The target was 5-hydroxyisourate hydrolase, an enzyme of uric acid breakdown.

Target sequence: MSTLSTHVLDTSTGRPAEGLSLTLEARSGEDFRELSRGVTNADGRVKDLSGANTKLQPGVYRLTFDTGAWFQARGQRGFYPYVQVVFEVTATDEHYHVPLLLSPFGFSTYRGS

The starting design was a helical minibinder of 93 residues: QPPFTEEEKRLFARLIGVQALMARQEEGPDFDIRAVLANANARLREQMSAEEIEAEAREFGEEFGIDDSVSKEELVRVARELDRLLEELFARR

Structure prediction before any mutation:
Amino acid sequence: MSTLSTHVLDTSTGRPAEGLSLTLEARSGEDFRELSRGVTNADGRVKDLSGANTKLQPGVYRLTFDTGAWFQARGQRGFYPYVQVVFEVTATDEHYHVPLLLSPFGFSTYRGS
Amino acid sequence: QPPFTEEEKRLFARLIGVQALMARQEEGPDFDIRAVLANANARLREQMSAEEIEAEAREFGEEFGIDDSVSKEELVRVARELDRLLEELFARR
Repeated sequence: MSTLSTHVLDTSTGRPAEGLSLTLEARSGEDFRELSRGVTNADGRVKDLSGANTKLQPGVYRLTFDTGAWFQARGQRGFYPYVQVVFEVTATDEHYHVPLLLSPFGFSTYRGS
Repeated sequence: QPPFTEEEKRLFARLIGVQALMARQEEGPDFDIRAVLANANARLREQMSAEEIEAEAREFGEEFGIDDSVSKEELVRVARELDRLLEELFARR
């Protein structure tokens, strides 16, 4: 079964975004169902978002990054109240790394390694 | 919500380009930065193709010497300045 990790880099400081809350959901029909939650560590990472007893089956997933609250806690204003990344898992035995490059007025994502 | 101005689009594209260079520093020299450009935020992508974002980022890098040889510290400084300019433009609205 496939696994999932993420890494959040604050590109306006060059530092990892520590303490950023995020939620992983799986698509079920026309809705998304929560699978797990995480908080980035001091390196800005959550190494395994697939859950304690759950590995990812092929399907569509959504990561929600609570970026607005993260900026607000640091006395900053970001343009986006949160960021969502929807992606597809097609492999049965791969690791998916879906990082977020974050700044107050922009973000990017990609599939990393 | 109003479309982005041409100046806002240029600044977003440049910021994404700098972010893509930072991603390559994290991932290694074989990382294709176009993966970052293709996954730029949805509102910008409604108004700029990935190719247009890449062209603007490339022009900016060529003009100001911003490429894979630039230190992380310098990339951060550039990203911060681009963010500040965007903040200023939005404050005028």

The site spanned several strands and loops of the target, including Thr11 to Gly14, the aromatic pair Phe79 and Tyr80, and the stretch from Leu101 to Ser113. All structures and outcomes described here were computed, not measured. Each variant made swaps in the binder and was compared with the template, the best design up to that point.

## Variant 1

The predicted effect of p.Glu27Thr + p.Phe90Ile was a reduction in binding. In binder helix 1, Glu27 had hydrogen-bonded to target Tyr110 and Ser113, whereas the shorter threonine only grazed Tyr110. In helix 5, Ile90 still lay against target Phe79 and Phe105, so the lost hydrogen bonds were the likelier cause.

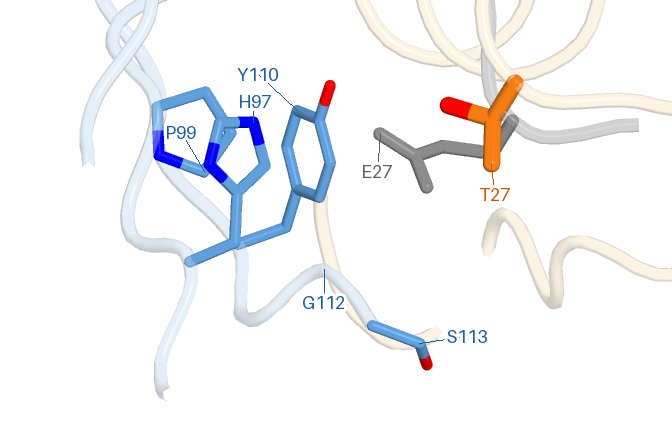
The p.Glu27Thr swap near target Tyr110 and Ser113, with the old side chain gray, the new one orange and target residues blue. Here and below, any dashes link polar atoms that lie close in one sampled model; only those that persist from model to model count as bonds in the text.

## Variant 2

After p.Ala23Glu + p.Leu86Trp, the binder was predicted to bind more loosely. In helix 1, Ala23 had rested on target Tyr110. Glu23 hydrogen-bonded to that residue and to target His7, but binder Glu27 lost its hold on Tyr110 and the Ser113 backbone, suggesting competition between neighboring carboxylates. In helix 5, Trp86 met target Phe105 as leucine had.

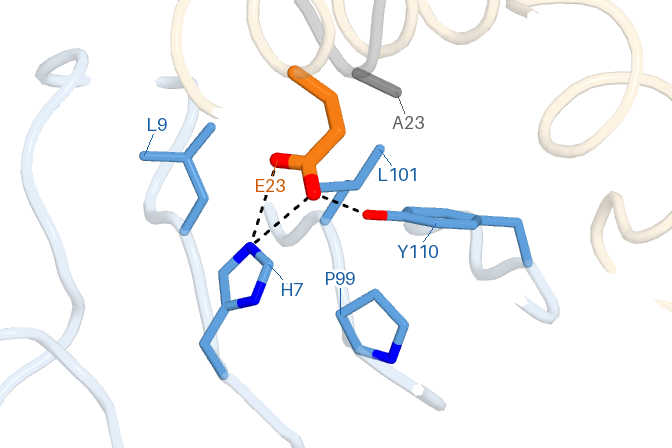
The p.Ala23Glu swap with target His7, Leu101 and Tyr110.

## Variant 3

There was reason to expect weaker binding from p.Glu27Asp + p.Asn41Asp. Asp27 kept the charge and the hydrogen bond to target Tyr110 but, being one methylene shorter, lost the ring packing and the bonds to target Ser113. In a binder loop, Asp41 retained the contacts with target Tyr80 and Phe107 and added packing against Tyr80. This pointed to insufficient reach at position 27.

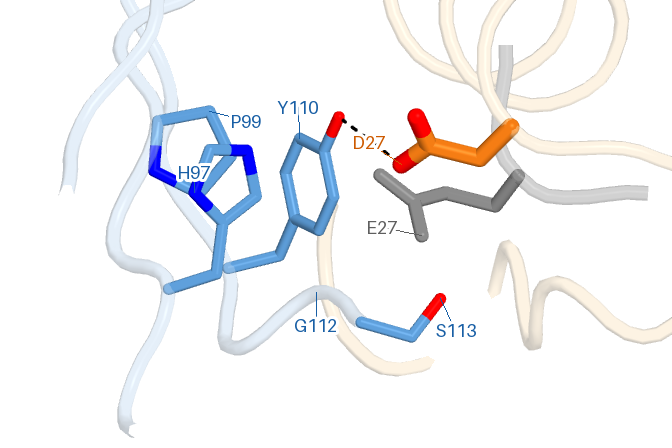
The p.Glu27Asp swap with target Tyr110, Gly112 and Ser113.

## Variant 4

The modelled interface of p.Ala23Phe + p.Arg43Tyr was far worse than the template's. The binder could not be placed reliably, leaving its new contacts unknown. A phenyl ring may not have fitted where Ala23 met target Tyr110, although the swap in helix 3, where Arg43 had only brushed target Phe79, could also have contributed.

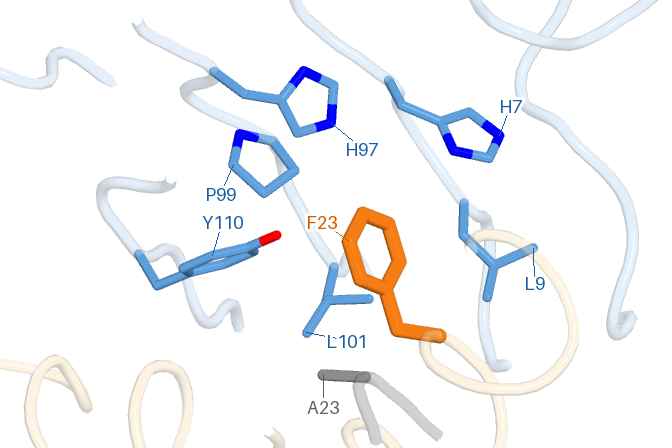
The p.Ala23Phe swap with target Leu9, Leu101 and Tyr110.

## Variant 5

Judged against the template, p.Gln19Val + p.Arg43Trp brought a large reduction in predicted binding, and no dependable complex emerged. In helix 1, Gln19 had hydrogen-bonded to target Thr11 and Ser108 and touched Leu101. A valine side chain cannot make those bonds, which offered a plausible explanation, but its effect was not separated from that of the bulky Trp43.

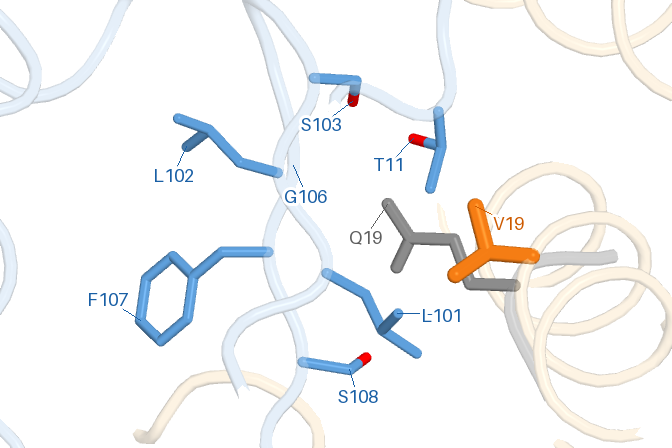
The p.Gln19Val swap with target Thr11, Leu101 and Ser108.

## Variant 6

After p.Met22Trp + p.Arg43Met, the binder was expected to bind about as before. In helix 1, Trp22 extended methionine's contact with target Thr11 to Leu9 and Gly14, while binder Met43 settled against target Phe79. However, binder Lys72 lost its hydrogen bond and packing with target Gly14. Gains and losses may have cancelled, and the template was retained.

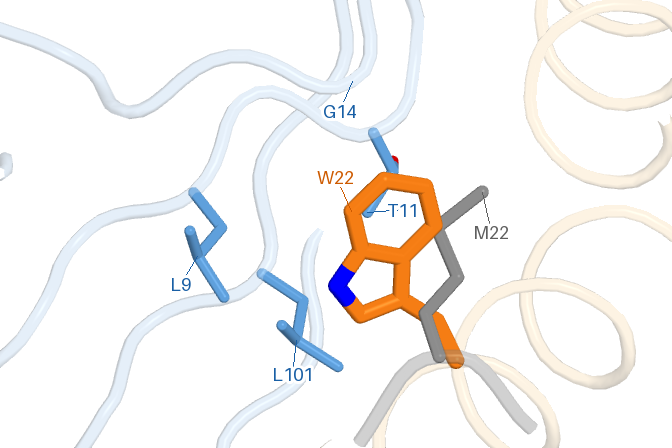
The p.Met22Trp swap with target Leu9, Thr11 and Gly14.

## Variant 7

The swaps p.Glu27Tyr + p.Phe90Trp were expected to make binding weaker. Tyr27 hydrogen-bonded to target His7 and lay against Tyr110, but lacked glutamate's bonds to Tyr110 and Ser113. Binder Ala23 also lost contact with target Tyr110, while Trp90 kept the same aromatic partners as Phe90. The new contacts apparently did not replace the original polar network.

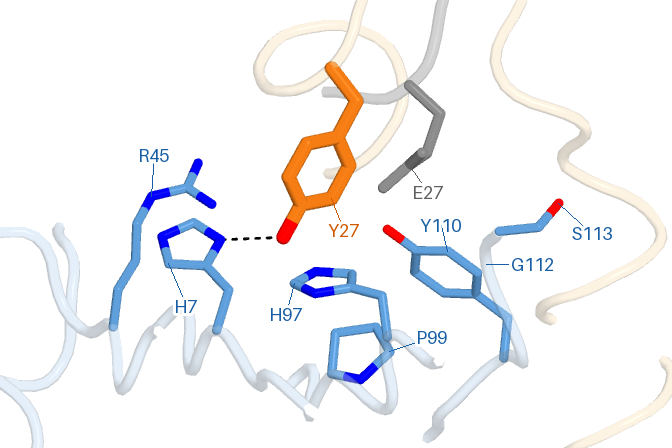
The p.Glu27Tyr swap with target His7, Tyr110 and Ser113.

## Variant 8

The computed interface of p.Val76Ser + p.Arg80Asn was about as good as the template's, and neither swap was kept. In helix 5, Ser76 touched target Thr13 as valine had, while Asn80 traded arginine's hydrogen bond to the target Ser12 backbone for packing against that residue. This part of the site seemed to tolerate smaller polar side chains.

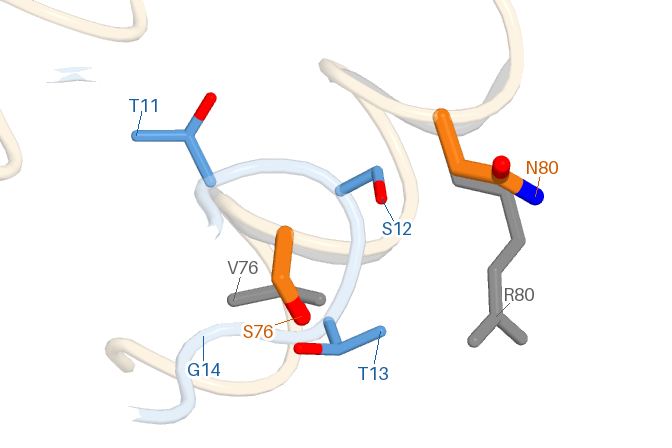
The swaps p.Val76Ser + p.Arg80Asn with target Ser12 and Thr13.

## Variant 9

The modelled effect of p.Ala35Gln + p.Val36Ala, both in helix 2, was reduced binding. Gln35 reached target Tyr110 and the Arg111 backbone, where alanine had made little contact. Ala36 formed a backbone hydrogen bond to target Ser108 but gave up valine's packing against Leu101 and Tyr110, and binder Gln19 lost its bond to Ser108. These losses may have outweighed the gains.

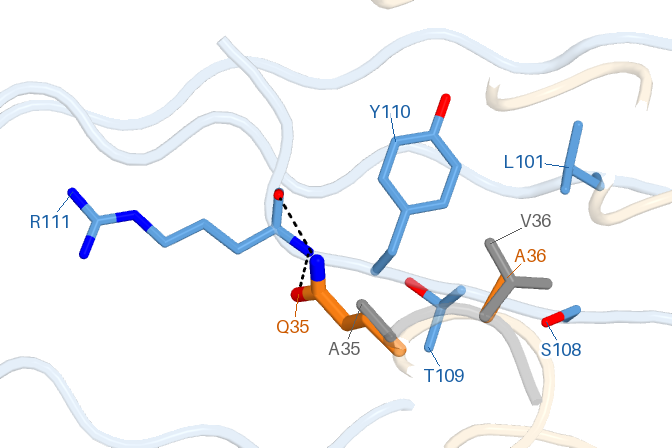
The swaps p.Ala35Gln + p.Val36Ala with target Leu101, Tyr110 and Arg111.

## Variant 10

After p.Glu27Tyr + p.Asp83Gly, the binder was predicted to bind far more loosely, and its position on the target was uncertain. In helix 5, Asp83 had hydrogen-bonded to target Ser103 and the Phe105 backbone. Glycine has no side chain and tends to destabilize helices. With Glu27 also replaced, the binder probably lost two separate polar anchors.

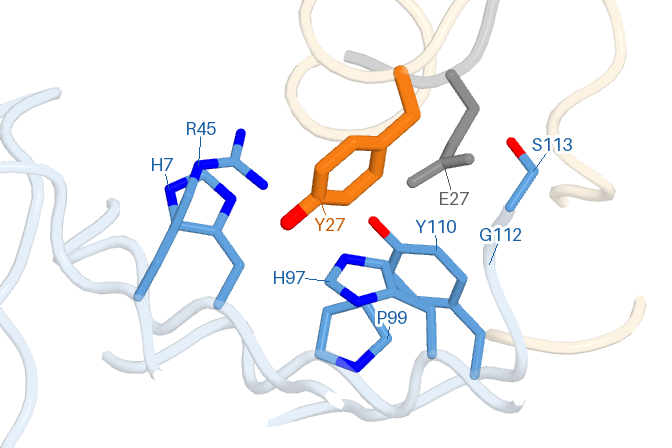
The p.Glu27Tyr swap near target Tyr110 and Ser113, with the variant overlaid on the earlier design's pose.

## Variant 11

There was reason to expect stronger binding from p.Glu26Leu + p.Ala35Gln, and this variant became the template. Gln35 again lay against target Tyr110 and hydrogen-bonded to the Arg111 backbone, now with binder Val36 intact. In helix 1, Leu26 exchanged glutamate's marginal contacts with target His7 and Arg45 for equally faint ones with Leu9, Leu101 and Tyr110. Either swap could have helped, and the comparison implicated Ala36 in the result of variant 9.

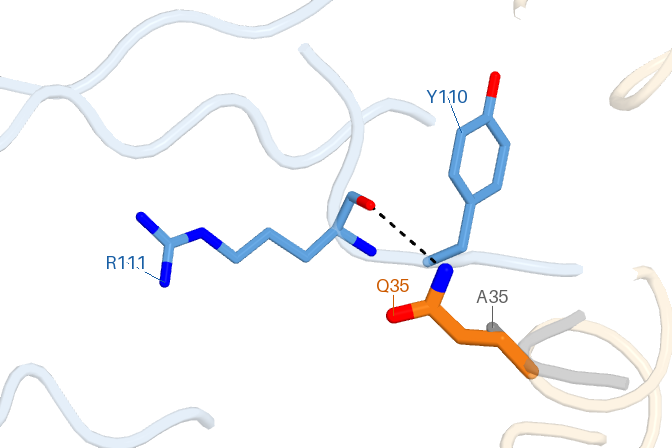
The p.Ala35Gln swap with target Tyr110 and Arg111.

## Variant 12

The predicted interface of p.Met22Phe + p.Leu37Phe was better than the template's, and both swaps were carried forward. Phe22 kept the contact with target Thr11 and added Leu9, a suitable nonpolar partner for its ring. Position 37 in helix 2 had no consistent target contact before or after. The added packing may have helped, this time without costing binder Lys72 its contacts as in variant 6, but an indirect effect of Phe37 remained possible.

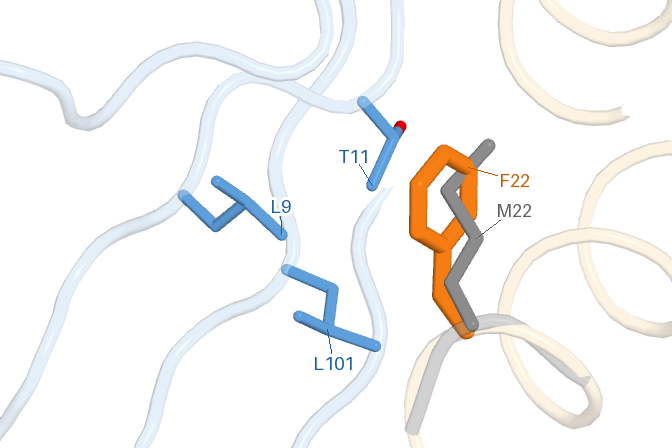
The p.Met22Phe swap with target Leu9, Thr11 and Leu101.

## Variant 13

The computed effect of p.Val76Phe + p.Arg80Val was a large reduction in binding. Phe76 contacted target Gly14 instead of Thr13, and binder Lys72 lost its grip on Gly14. Val80 touched target Ser12 without arginine's hydrogen bond. Since variant 8 had tolerated losing that bond, crowding by Phe76 or valine's poor fit in a helix seemed a better explanation.

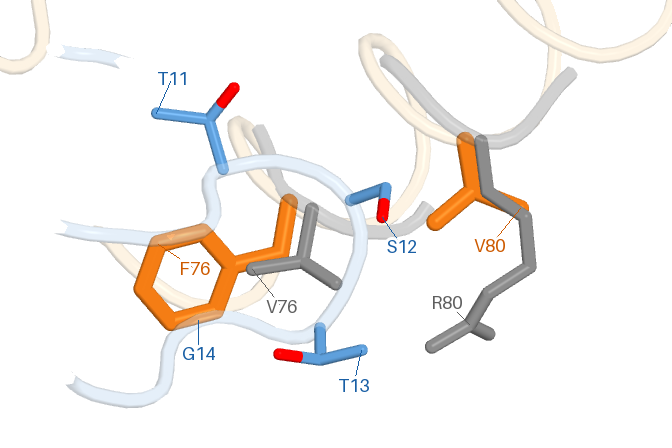
The swaps p.Val76Phe + p.Arg80Val with target Ser12, Thr13 and Gly14.

## Variant 14

After p.Glu27Phe + p.Phe90Met, much looser binding was predicted. Phe27 still lay against target Tyr110 but could not hydrogen-bond to it or to Ser113. Binder Gln19 also shifted from target Ser108 to the Gly106 backbone. Met90 preserved the contacts with target Phe79 and Phe105, so the polar losses were the more probable cause.

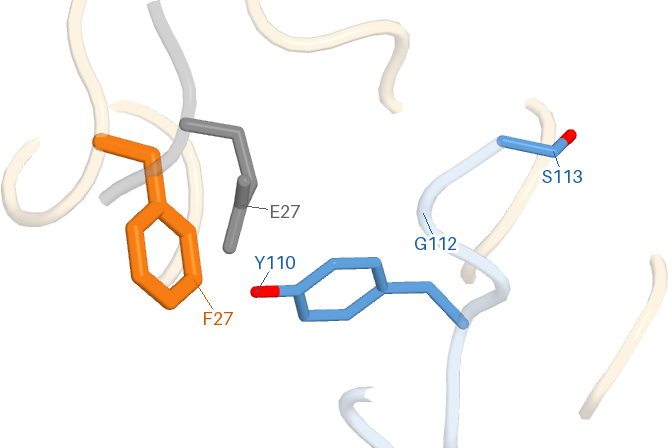
The p.Glu27Phe swap with target Tyr110, Gly112 and Ser113.

## Variant 15

The swaps p.Ile16Leu + p.Phe90Ile were expected to make binding neither stronger nor weaker, and the template stood. Position 16 in helix 1 remained at the fringe of the interface near target Ser108. Ile90 covered target Phe79 and Phe105 as phenylalanine had, suggesting that a ring was unnecessary there and that Thr27 accounted for the result of variant 1.

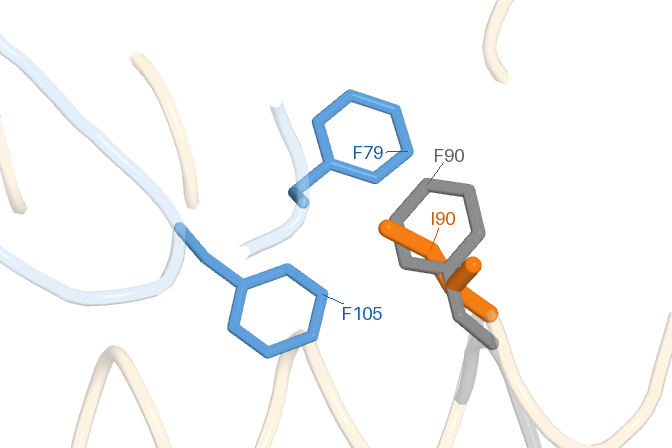
The p.Phe90Ile swap with target Phe79 and Phe105.

## Variant 16

The modelled interface of p.Glu27Ala + p.Gln35Ser was far poorer than the template's. Ala27 kept none of glutamate's contacts with target Tyr110, Gly112 and Ser113. Ser35 lost the bond to the target Arg111 backbone and only skimmed Thr109 and Tyr110. Shortening both side chains probably released much of the target's C-terminal loop.

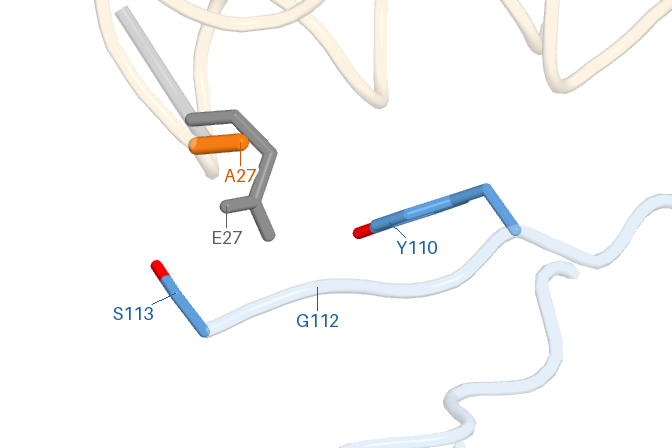
The p.Glu27Ala swap with target Tyr110, Gly112 and Ser113.

## Variant 17

The predicted effect of p.Asn41Asp + p.Leu85Glu was an improvement in binding, and both swaps entered the template. Asp41 stayed against target Tyr80 and Phe107 but lost asparagine's hydrogen bond to Tyr80. Position 85 in helix 5 made no lasting target contact with either side chain. Both swaps added negative charge, but the contacts did not explain the gain.

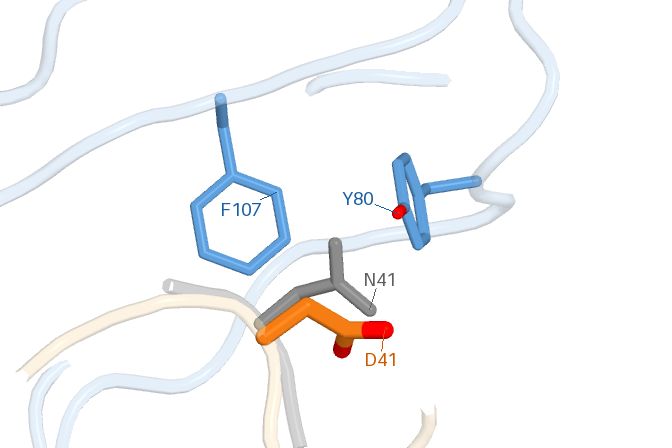
The p.Asn41Asp swap with target Tyr80 and Phe107.

## Variant 18

After p.Ala23Gln + p.Asp83Ala, the binder was expected to bind far more loosely, and no trustworthy arrangement of the complex was found. Alanine could not reproduce the hydrogen bonds from Asp83 to target Ser103 and Phe105, while glutamine added bulk where Ala23 had met target Tyr110. Either change could have been responsible.

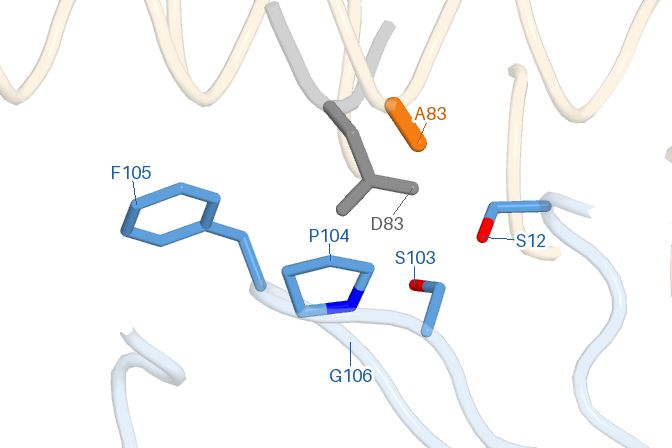
The p.Asp83Ala swap with target Ser103, Pro104 and Phe105.

## The final design and the target's preferences

Variant 17 was the best design overall, with a confidently modelled interface and far better predicted binding than the start. It carried p.Met22Phe + p.Glu26Leu + p.Ala35Gln + p.Leu37Phe + p.Asn41Asp + p.Leu85Glu.

Final sequence: QPPFTEEEKRLFARLIGVQALFARQLEGPDFDIRQVFANADARLREQMSAEEIEAEAREFGEEFGIDDSVSKEELVRVARELDRELEELFARR

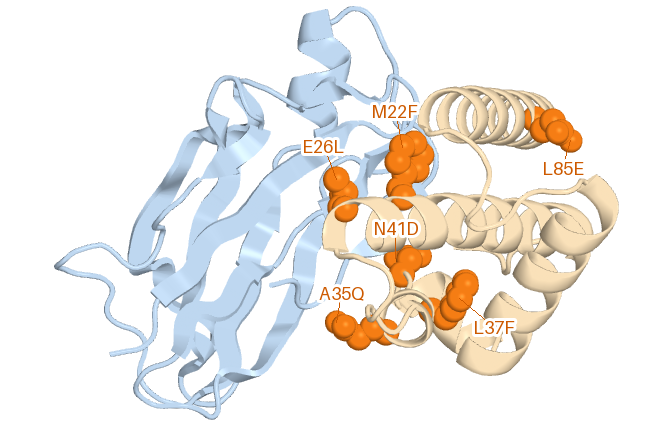
The final complex, with the target pale blue, the binder pale orange and side chains that differ from the start as orange spheres.

Because swaps came in pairs, the preferences of individual positions remained inferences. The predictions favored polar side chains of suitable reach at three binder anchors: Glu27 for target Tyr110 and Ser113, Gln19 for target Thr11 and Ser108, and Asp83 for target Ser103 and the Phe105 backbone. Support was broadest for Glu27, since every variant that replaced it fared worse, even with aspartate.

Around target Tyr110, the predictions favored a small residue at binder position 23, valine's nonpolar bulk at 36, and a glutamine at 35 long enough to reach the target Arg111 backbone. Target Phe79 and Phe105 suited a hydrophobic residue at binder position 90, either phenylalanine or isoleucine. The favored design also placed Phe22 against target Thr11 and Asp41 against target Tyr80 and Phe107, while binder Leu26, Phe37 and Glu85 had no clear contact role.

The predictions argued against removing the polar anchors, enlarging binder position 23, trimming position 36, or combining a bulky ring at 76 with valine at 80. New contacts generally did not improve predicted binding when they came at the expense of established hydrogen bonds.